Target, a cyclic di-GMP receptor from Pseudomonadota that contains an atypical PilZ domain: MDRLNRVLSQEGVSYFTAIPLSWHPEAELSDGDIAVWMYGNVTLLRALATIEAMQPELDGDLGAGVGKVLERLEFKIDLTLSLVAKLLTQHAVRPSTCPVFVSAEGMEWISKEAAMEGDDIVISAYISPKLPQPLVLPAKIKSIQSESGGTRIYATFTHLSEEAQDWLSRTVFRYHRREVQQHSR

Starting design, a 64-residue minibinder: MSKEERNAFGEWQSEYQLEKYEKYYGDEDTEESKKLKEIIEGLADPDLTPEEILLNIYIVLFKI

Structure prediction before any mutation:
Amino acid sequence: MDRLNRVLSQEGVSYFTAIPLSWHPEAELSDGDIAVWMYGNVTLLRALATIEAMQPELDGDLGAGVGKVLERLEFKIDLTLSLVAKLLTQHAVRPSTCPVFVSAEGMEWISKEAAMEGDDIVISAYISPKLPQPLVLPAKIKSIQSESGGTRIYATFTHLSEEAQDWLSRTVFRYHRREVQQHSR
Amino acid sequence: MSKEERNAFGEWQSEYQLEKYEKYYGDEDTEESKKLKEIIEGLADPDLTPEEILLNIYIVLFKI
Repeated sequence: MDRLNRVLSQEGVSYFTAIPLSWHPEAELSDGDIAVWMYGNVTLLRALATIEAMQPELDGDLGAGVGKVLERLEFKIDLTLSLVAKLLTQHAVRPSTCPVFVSAEGMEWISKEAAMEGDDIVISAYISPKLPQPLVLPAKIKSIQSESGGTRIYATFTHLSEEAQDWLSRTVFRYHRREVQQHSR
Repeated sequence: MSKEERNAFGEWQSEYQLEKYEKYYGDEDTEESKKLKEIIEGLADPDLTPEEILLNIYIVLFKI
């Protein structure tokens, strides 16, 4: 899949990924639904950060055999989490993977569905193959642009709790740094 | 629900894990490495049963 260019969103740090993503219009949001979604979002983002922090960045001070064993252990933990996620989600419908720019403030992607600026929507995005549930992110479509492959949408998040915003920002920053480091190497 | 829709998540998982496998086991041709690769490819299989997935977890953790 060709790399998506960031066209509509120009604010802040972002990273590019291809993840299962869907969205739908939602004109009325209840405080109860928002609270449940924010609890889930925080839980998932914290879990992901915890899992990824368990992957030591080894330098030359440890023996080469120990470093290799630790990396393979981390790999097996990752694979086990993916198998658990598959077990929990085996019969559920999942959206197709979608190239997306993810920032702390919003997301930009190309949709085959019609969209209108100003629409209130809910985005469901699976940010890691190790997690069995998506982030559920209320948002507002800030801008759109017609393209050959569909409609380019930039949506900004709404109703994020302070804690959800903080953990999302930390995750975006972490993935952005990985992206920059991989490109520089 | 179509097999394609059901399988997309598993294909994403398999591609992700295969990249990591190549990093950590790509130069190895052992019984363990072959079994891990087989399990990773199985993530893309929409027809795995819960029992088969659970067995794969045991194999990954315990080198059976």

The site has two parts. One is a target helix presenting hydrophobic Phe75, Leu79, Leu83 and Leu87 among charged residues such as Arg72, Lys76, Asp78 and Lys86. All three binder helices meet this face. The other is a neighboring patch of strands and loops around target Pro20, Thr97, Tyr126 and Pro129, which receives Phe9 and Trp12 from the binder's first helix.

Nothing here is measured in a lab: the structures are predicted, and each effect is judged from the computed interface. Every design is made from, and compared with, the best one so far, called the parent. Edited residues always belong to the binder.

Design 1 changes Arg6 to Thr, Pro50 to Met and Ile57 to Leu, and computed binding stays about level. In the third helix, Met50 rests on target Leu87 where the proline met Gln90, while Leu57 keeps target Leu83 and adds Thr80 and Val84. Position 6 only skims the target with either residue. The extra hydrophobic contact brings no net benefit in this combination, and the parent is kept.

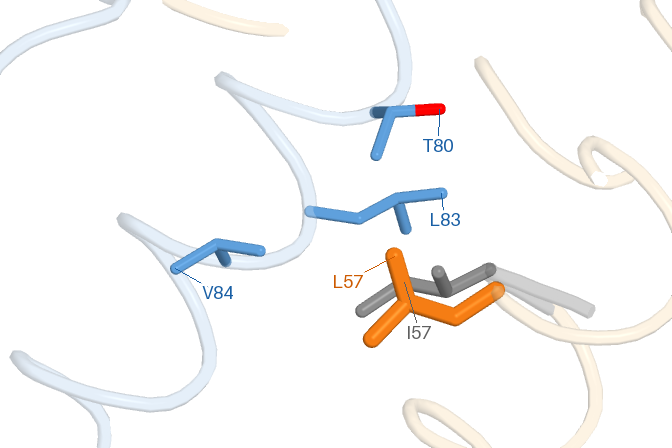
Ile57 to Leu beside target Thr80, Leu83 and Val84, with the old side chain gray, the new one orange and target residues blue. Here and below, any dashes link polar atoms that lie close in one sampled model; the text follows the consensus of the predictions, so the two can differ.

Design 2 changes Asn7 to Met, Ala8 to Ser and Leu43 to Phe. Computed binding goes up. Asn7, in the N-terminal loop, had no lasting partner, but Met7 lies against target Thr97 and hydrogen bonds to it through the backbone. In the second helix, Phe43 keeps the leucine's contacts with target Ser82, Leu83 and Lys86 and also reaches Leu79, as suits a broad ring on a hydrophobic face. Ser8 makes no stable contact. Either new interaction could be responsible, and all three edits pass into the new parent.

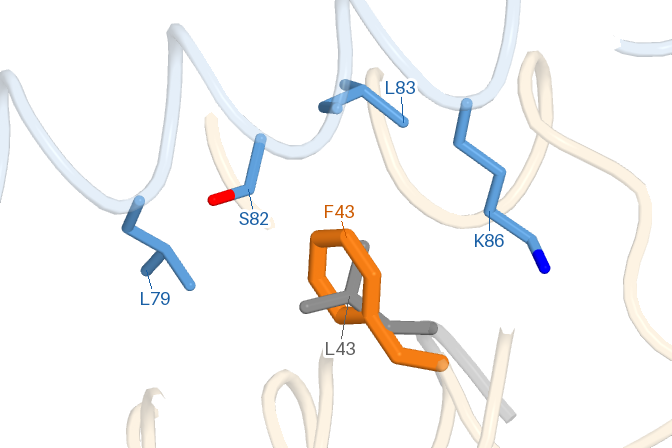
Leu43 to Phe, with target Leu79, Ser82, Leu83 and Lys86.

With Tyr24 to Lys, Tyr25 to Pro and Leu61 to Gln, design 3 sends computed binding sharply down. In the parent, both tyrosines lie against target Phe75 and engage Arg72, and Leu61 touches Lys76. The variant cannot be placed reliably on the target, so causes must be inferred. It loses two aromatic rings, brings a positive charge near Arg72 and puts proline, a helix breaker, into the first helix. The edits are discarded.

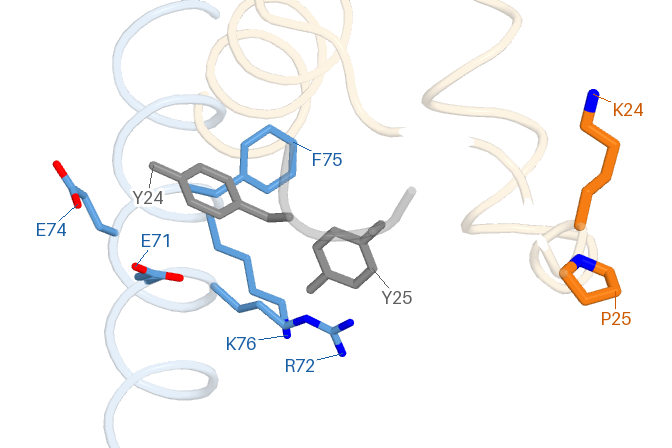
Tyr24 to Lys and Tyr25 to Pro, laid onto the parent's pose near target Glu71, Arg72, Phe75 and Lys76.

Design 4 makes one edit, Trp12 to Tyr, and computed binding falls a long way. The tryptophan nestles among target Ile19, Pro20, Thr97, Tyr126 and the stretch from Ile127 to Pro129, and hydrogen bonds to the backbone of Ala18. With tyrosine, no dependable arrangement of the complex emerges. A single ring probably cannot fill the space occupied by the fused rings of tryptophan. Trp12 stays.

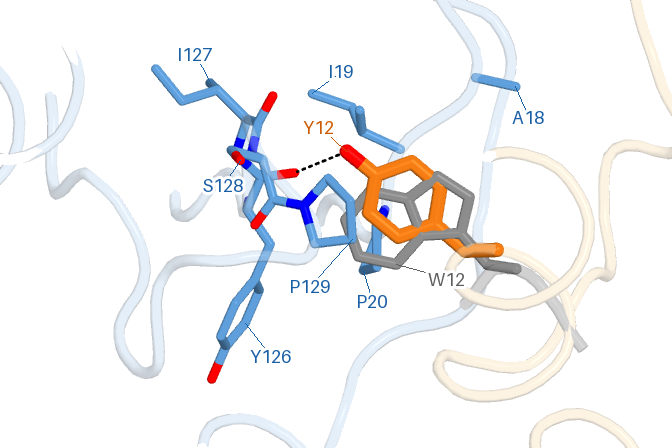
Trp12 to Tyr, with target Ala18, Ile19, Pro20, Tyr126 and Pro129.

Lys20 to Gln, in design 5, leaves computed binding essentially unchanged. The lysine, in the first helix, lies against target Phe75 and forms a salt bridge with Asp78, but also sits near the positive Lys130. Glutamine keeps the Phe75 contact and loses both the attraction and the repulsion. A long neutral side chain seems able to stand in here, though the parent keeps its lysine.

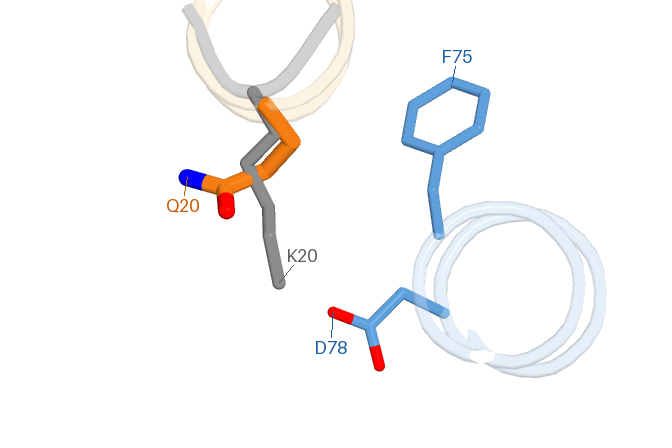
Lys20 to Gln beside target Phe75 and Asp78.

Design 6 changes Glu28 to Ala, and computed binding goes down. From the loop after the first helix, the glutamate forms a salt bridge with target Arg72, which alanine hardly reaches. Binder Ile39 also loses touch with target Leu79. The edit removes both a charge and most of a side chain, so it cannot show which matters. It is not carried forward.

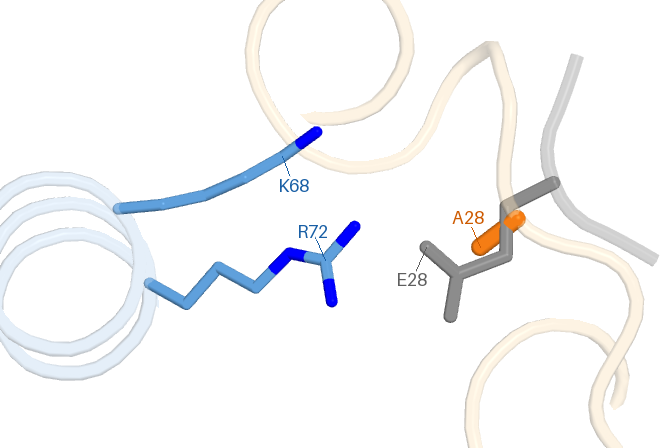
Glu28 to Ala, with target Lys68 and Arg72.

Design 7 combines Met7 to Asn, Phe9 to Tyr and Trp12 to Tyr. Computed binding drops steeply. The binder shifts on the target, and Asn7 loses the link to target Thr97. Tyr12 still meets target Ile19, Pro20, Ser128 and Pro129, but gives up Thr97, Tyr126 and the hydrogen bond to Ala18. Tyr9 keeps its neighbors and adds a hydrogen bond to the backbone of target Leu131. Since Tyr12 alone causes a large fall, it is the likeliest cause here. The parent stands.

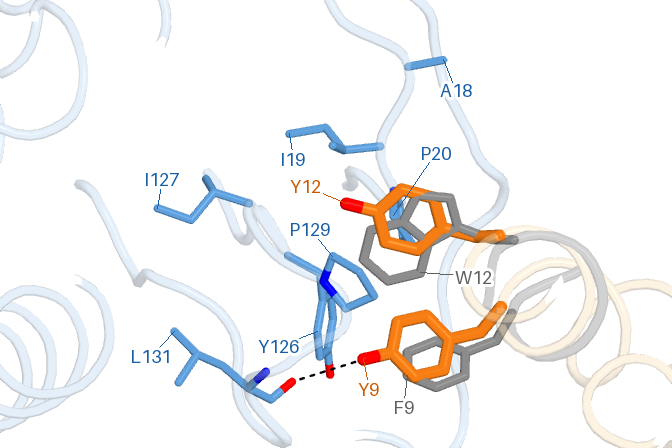
Trp12 to Tyr and Phe9 to Tyr, with target Ala18, Pro20, Tyr126, Pro129 and Leu131.

Gln13 to Val, Gln17 to Ala and Phe43 to Tyr make up design 8, for which computed binding is far down. In the parent, Gln13 hydrogen bonds to the backbone of target Ser82 and Pro129, and Gln17 bonds to Ser82 while touching Leu79. Valine and alanine have no side-chain groups for such bonds, and Tyr43 would bring a hydroxyl toward target Leu79 and Leu83. The variant's position is too uncertain to separate these explanations, and none of the edits is kept.

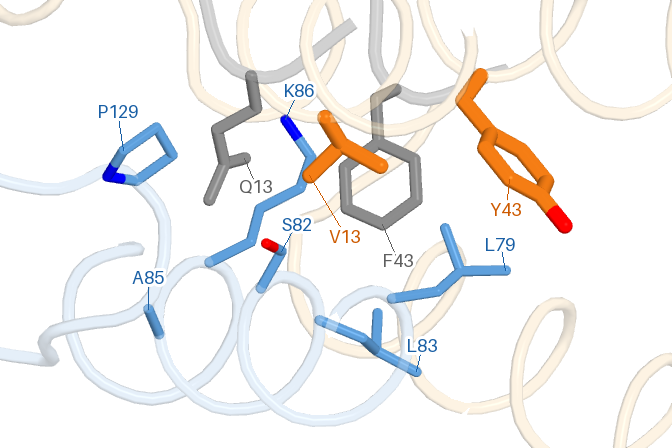
Gln13 to Val and Phe43 to Tyr, laid onto the parent's pose near target Leu79, Ser82, Leu83 and Pro129.

Design 9 changes Phe9 to Leu, Tyr16 to Arg and Ile40 to Ser, and computed binding goes down heavily. The parent's Phe9 sits against target Pro20, Arg94 and Tyr126. Its Tyr16 covers target Pro129 and Lys130 and hydrogen bonds to Asp78, while Ile40 touches Phe75. No trustworthy complex is predicted for the variant. Lost nonpolar surface, or an arginine close to Lys130, could account for this. The parent is retained.

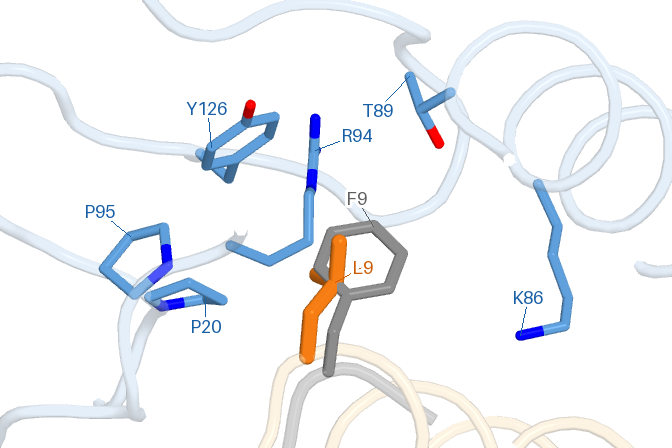
Phe9 to Leu, with target Pro20, Arg94, Pro95 and Tyr126.

In design 10, Phe43 to Trp brings computed binding down. Tryptophan still covers target Leu79, Ser82 and Leu83 and keeps the backbone hydrogen bond to Lys86, but no longer nestles against that lysine. Nearby, binder Ile39 loses target Leu79. The larger ring system appears to fit this stretch of helix less well, so Phe43 remains.

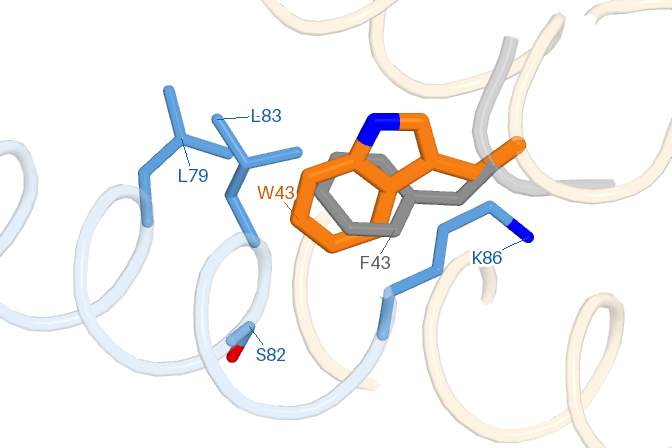
Phe43 to Trp, with target Leu79, Ser82, Leu83 and Lys86.

Design 11 carries Met7 to Asn, Trp12 to Phe and Phe43 to Leu. Computed binding goes down. The binder shifts, Phe12 holds only target Pro129, Asn7 loses Thr97, and Leu43 falls short of Leu79. Each edit gives up contact, so the loss cannot be assigned to one. Nor do the contacts explain why the fall is milder than in the designs with Tyr12. All three edits are dropped.

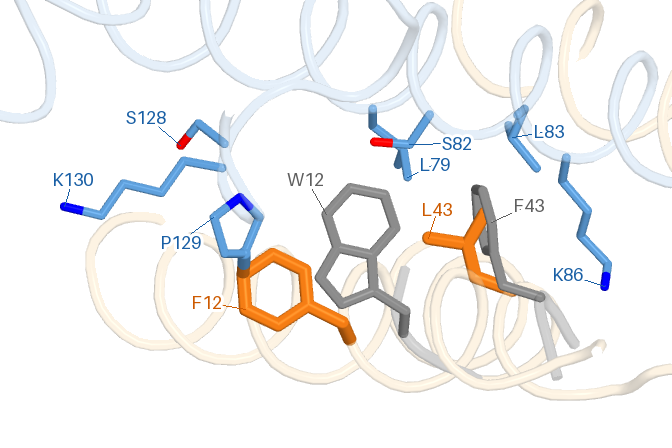
Trp12 to Phe and Phe43 to Leu, with target Leu79, Leu83, Lys86 and Pro129.

For design 12, with Phe9 to Arg, Tyr21 to Leu and Phe43 to Arg, computed binding plunges. The parent's Phe9 lies beside target Arg94, Tyr21 against Phe75, and Phe43 against Leu79, Leu83 and Lys86. The variant finds no convincing placement. Three rings are gone, and each new arginine would face nonpolar surface next to a positive target residue, a plausibly costly combination. The parent is unchanged.

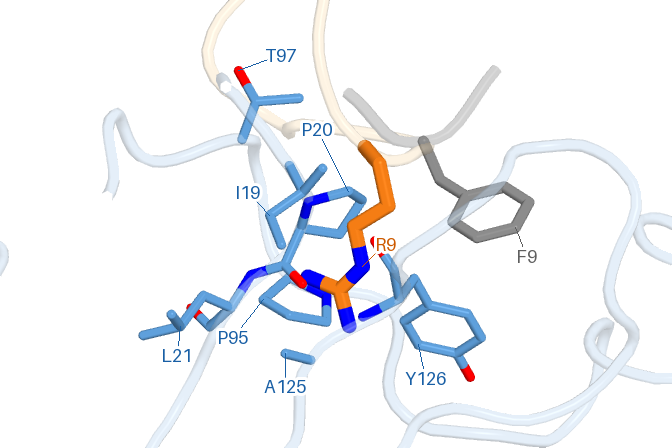
Phe9 to Arg, laid onto the parent's pose near target Pro20, Thr97 and Tyr126.

Design 13 changes Met1 to Leu, and computed binding goes up by a wide margin. The parent's terminal methionine has no lasting partner, and leucine merely grazes target Gly149. Farther away, binder Gln17 gains a hydrogen bond to target Asp78, and Ile39 trades target Leu79 for Leu83. These small adjustments do not explain so large a rise. The design becomes the parent.

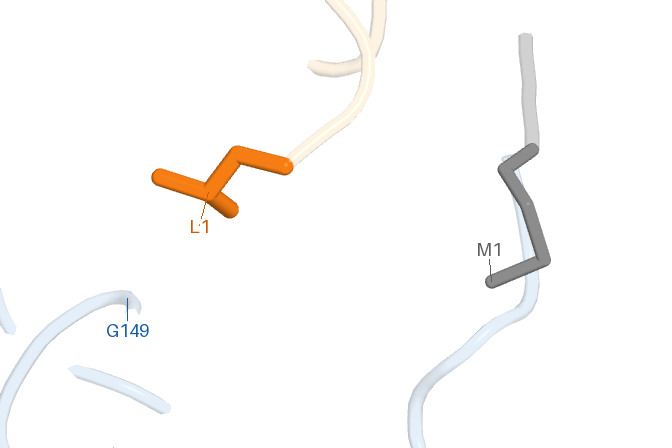
Met1 to Leu near target Gly149, with the old binder laid onto the new pose.

Glu28 to Arg gives design 14, where computed binding holds roughly steady. The salt bridge with target Arg72 is replaced by two positive charges close together. Set beside the fall with alanine, though on an earlier parent, this suggests that a long polar side chain matters more here than the sign of its charge. Glu28 is kept.

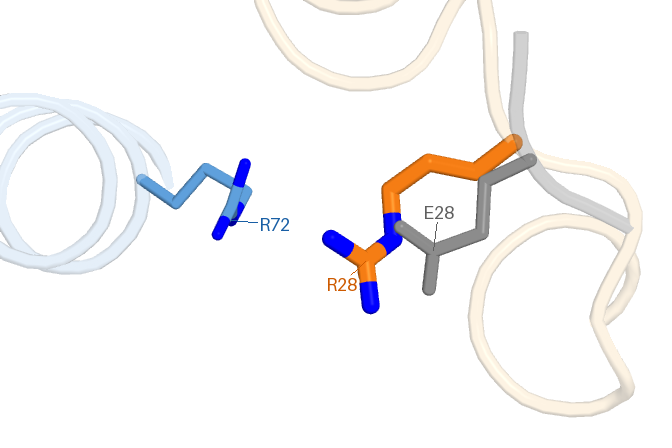
Glu28 to Arg beside target Arg72.

Design 15 changes Lys20 to Asn. Computed binding goes down. Asparagine keeps target Phe75 but loses Asp78, and binder Gln17 gives up its hydrogen bond to the Asp78 side chain for one to the backbone. Glutamine lost the same salt bridge without penalty on an earlier parent, so the shorter reach of asparagine is a likelier cause than its lack of charge. Lys20 stays.

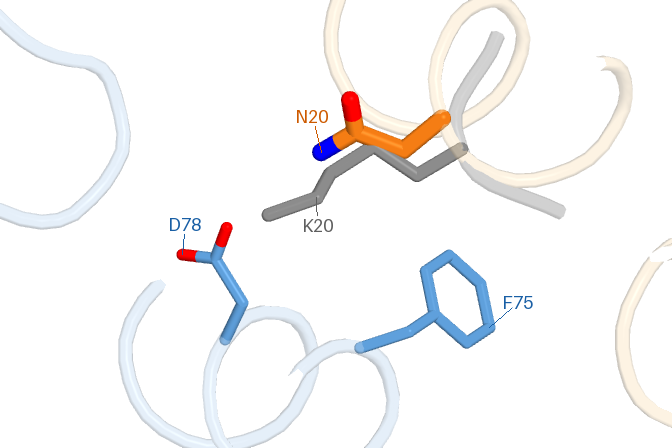
Lys20 to Asn beside target Phe75 and Asp78.

With Phe9 to Tyr, Asp45 to Asn and Phe62 to Lys, design 16 takes computed binding up. Tyr9 keeps the ring contacts with target Pro20, Arg94 and Tyr126. Asn45, in the loop after the second helix, hydrogen bonds through its backbone to target Lys86, which the parent's aspartate only brushed. Position 62 stays clear of the target, where a lysine may suit the solvent better than phenylalanine. No edit can be credited alone, and all three are kept.

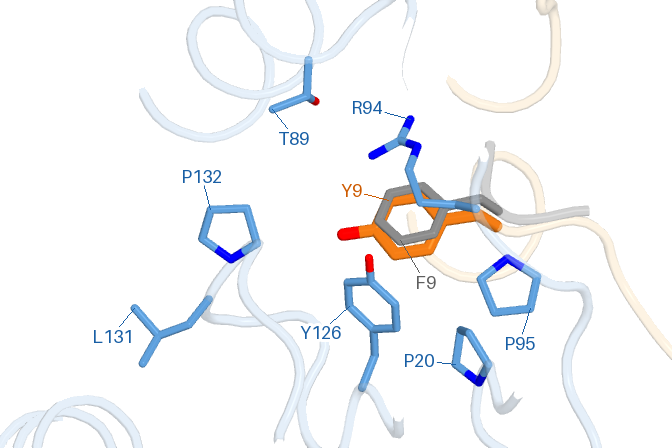
Phe9 to Tyr, with target Pro20, Arg94, Tyr126 and Leu131.

Design 16 is the best overall, with a confidently predicted interface and computed binding far above the start. It carries Met1 to Leu, Asn7 to Met, Ala8 to Ser, Phe9 to Tyr, Leu43 to Phe, Asp45 to Asn and Phe62 to Lys.

Final design: LSKEERMSYGEWQSEYQLEKYEKYYGDEDTEESKKLKEIIEGFANPDLTPEEILLNIYIVLKKI

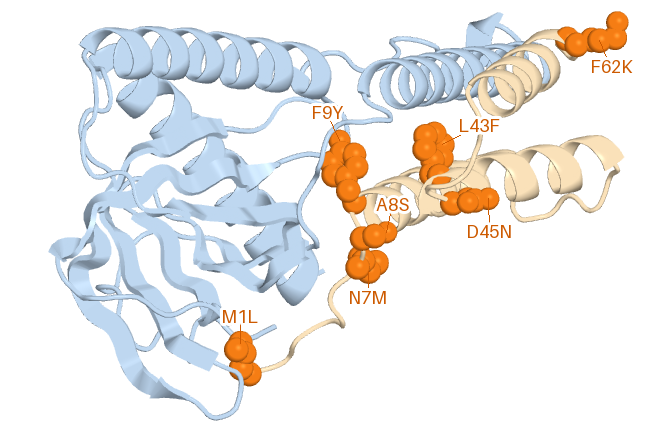
The final complex, with the target pale blue, the binder pale orange and side chains that differ from the start as orange spheres.

The predictions favor a binder that covers both parts of the site. At the patch around target Pro20, Tyr126 and Pro129, the clearest preference is tryptophan at binder position 12. Beside it, the best designs have phenylalanine or tyrosine at 9, tyrosine at 16 and methionine at 7 against target Thr97. Along the target helix, they put Phe43 over Leu79 and Leu83, tyrosines at 21, 24 and 25 around Phe75, and glutamines at 13 and 17 for hydrogen bonding. Apart from positions 12 and 43, this evidence comes from grouped edits. Positions 20 and 28 appear to need long polar side chains more than particular charges, and leucine is favored at position 1 for reasons the contacts leave open.

The predictions argue against a smaller ring at 12, tryptophan at 43, asparagine at 20 and alanine at 28. They also disfavor sets of edits that strip aromatic rings from the interface while placing positive charges near target Arg72, Lys86, Arg94 or Lys130.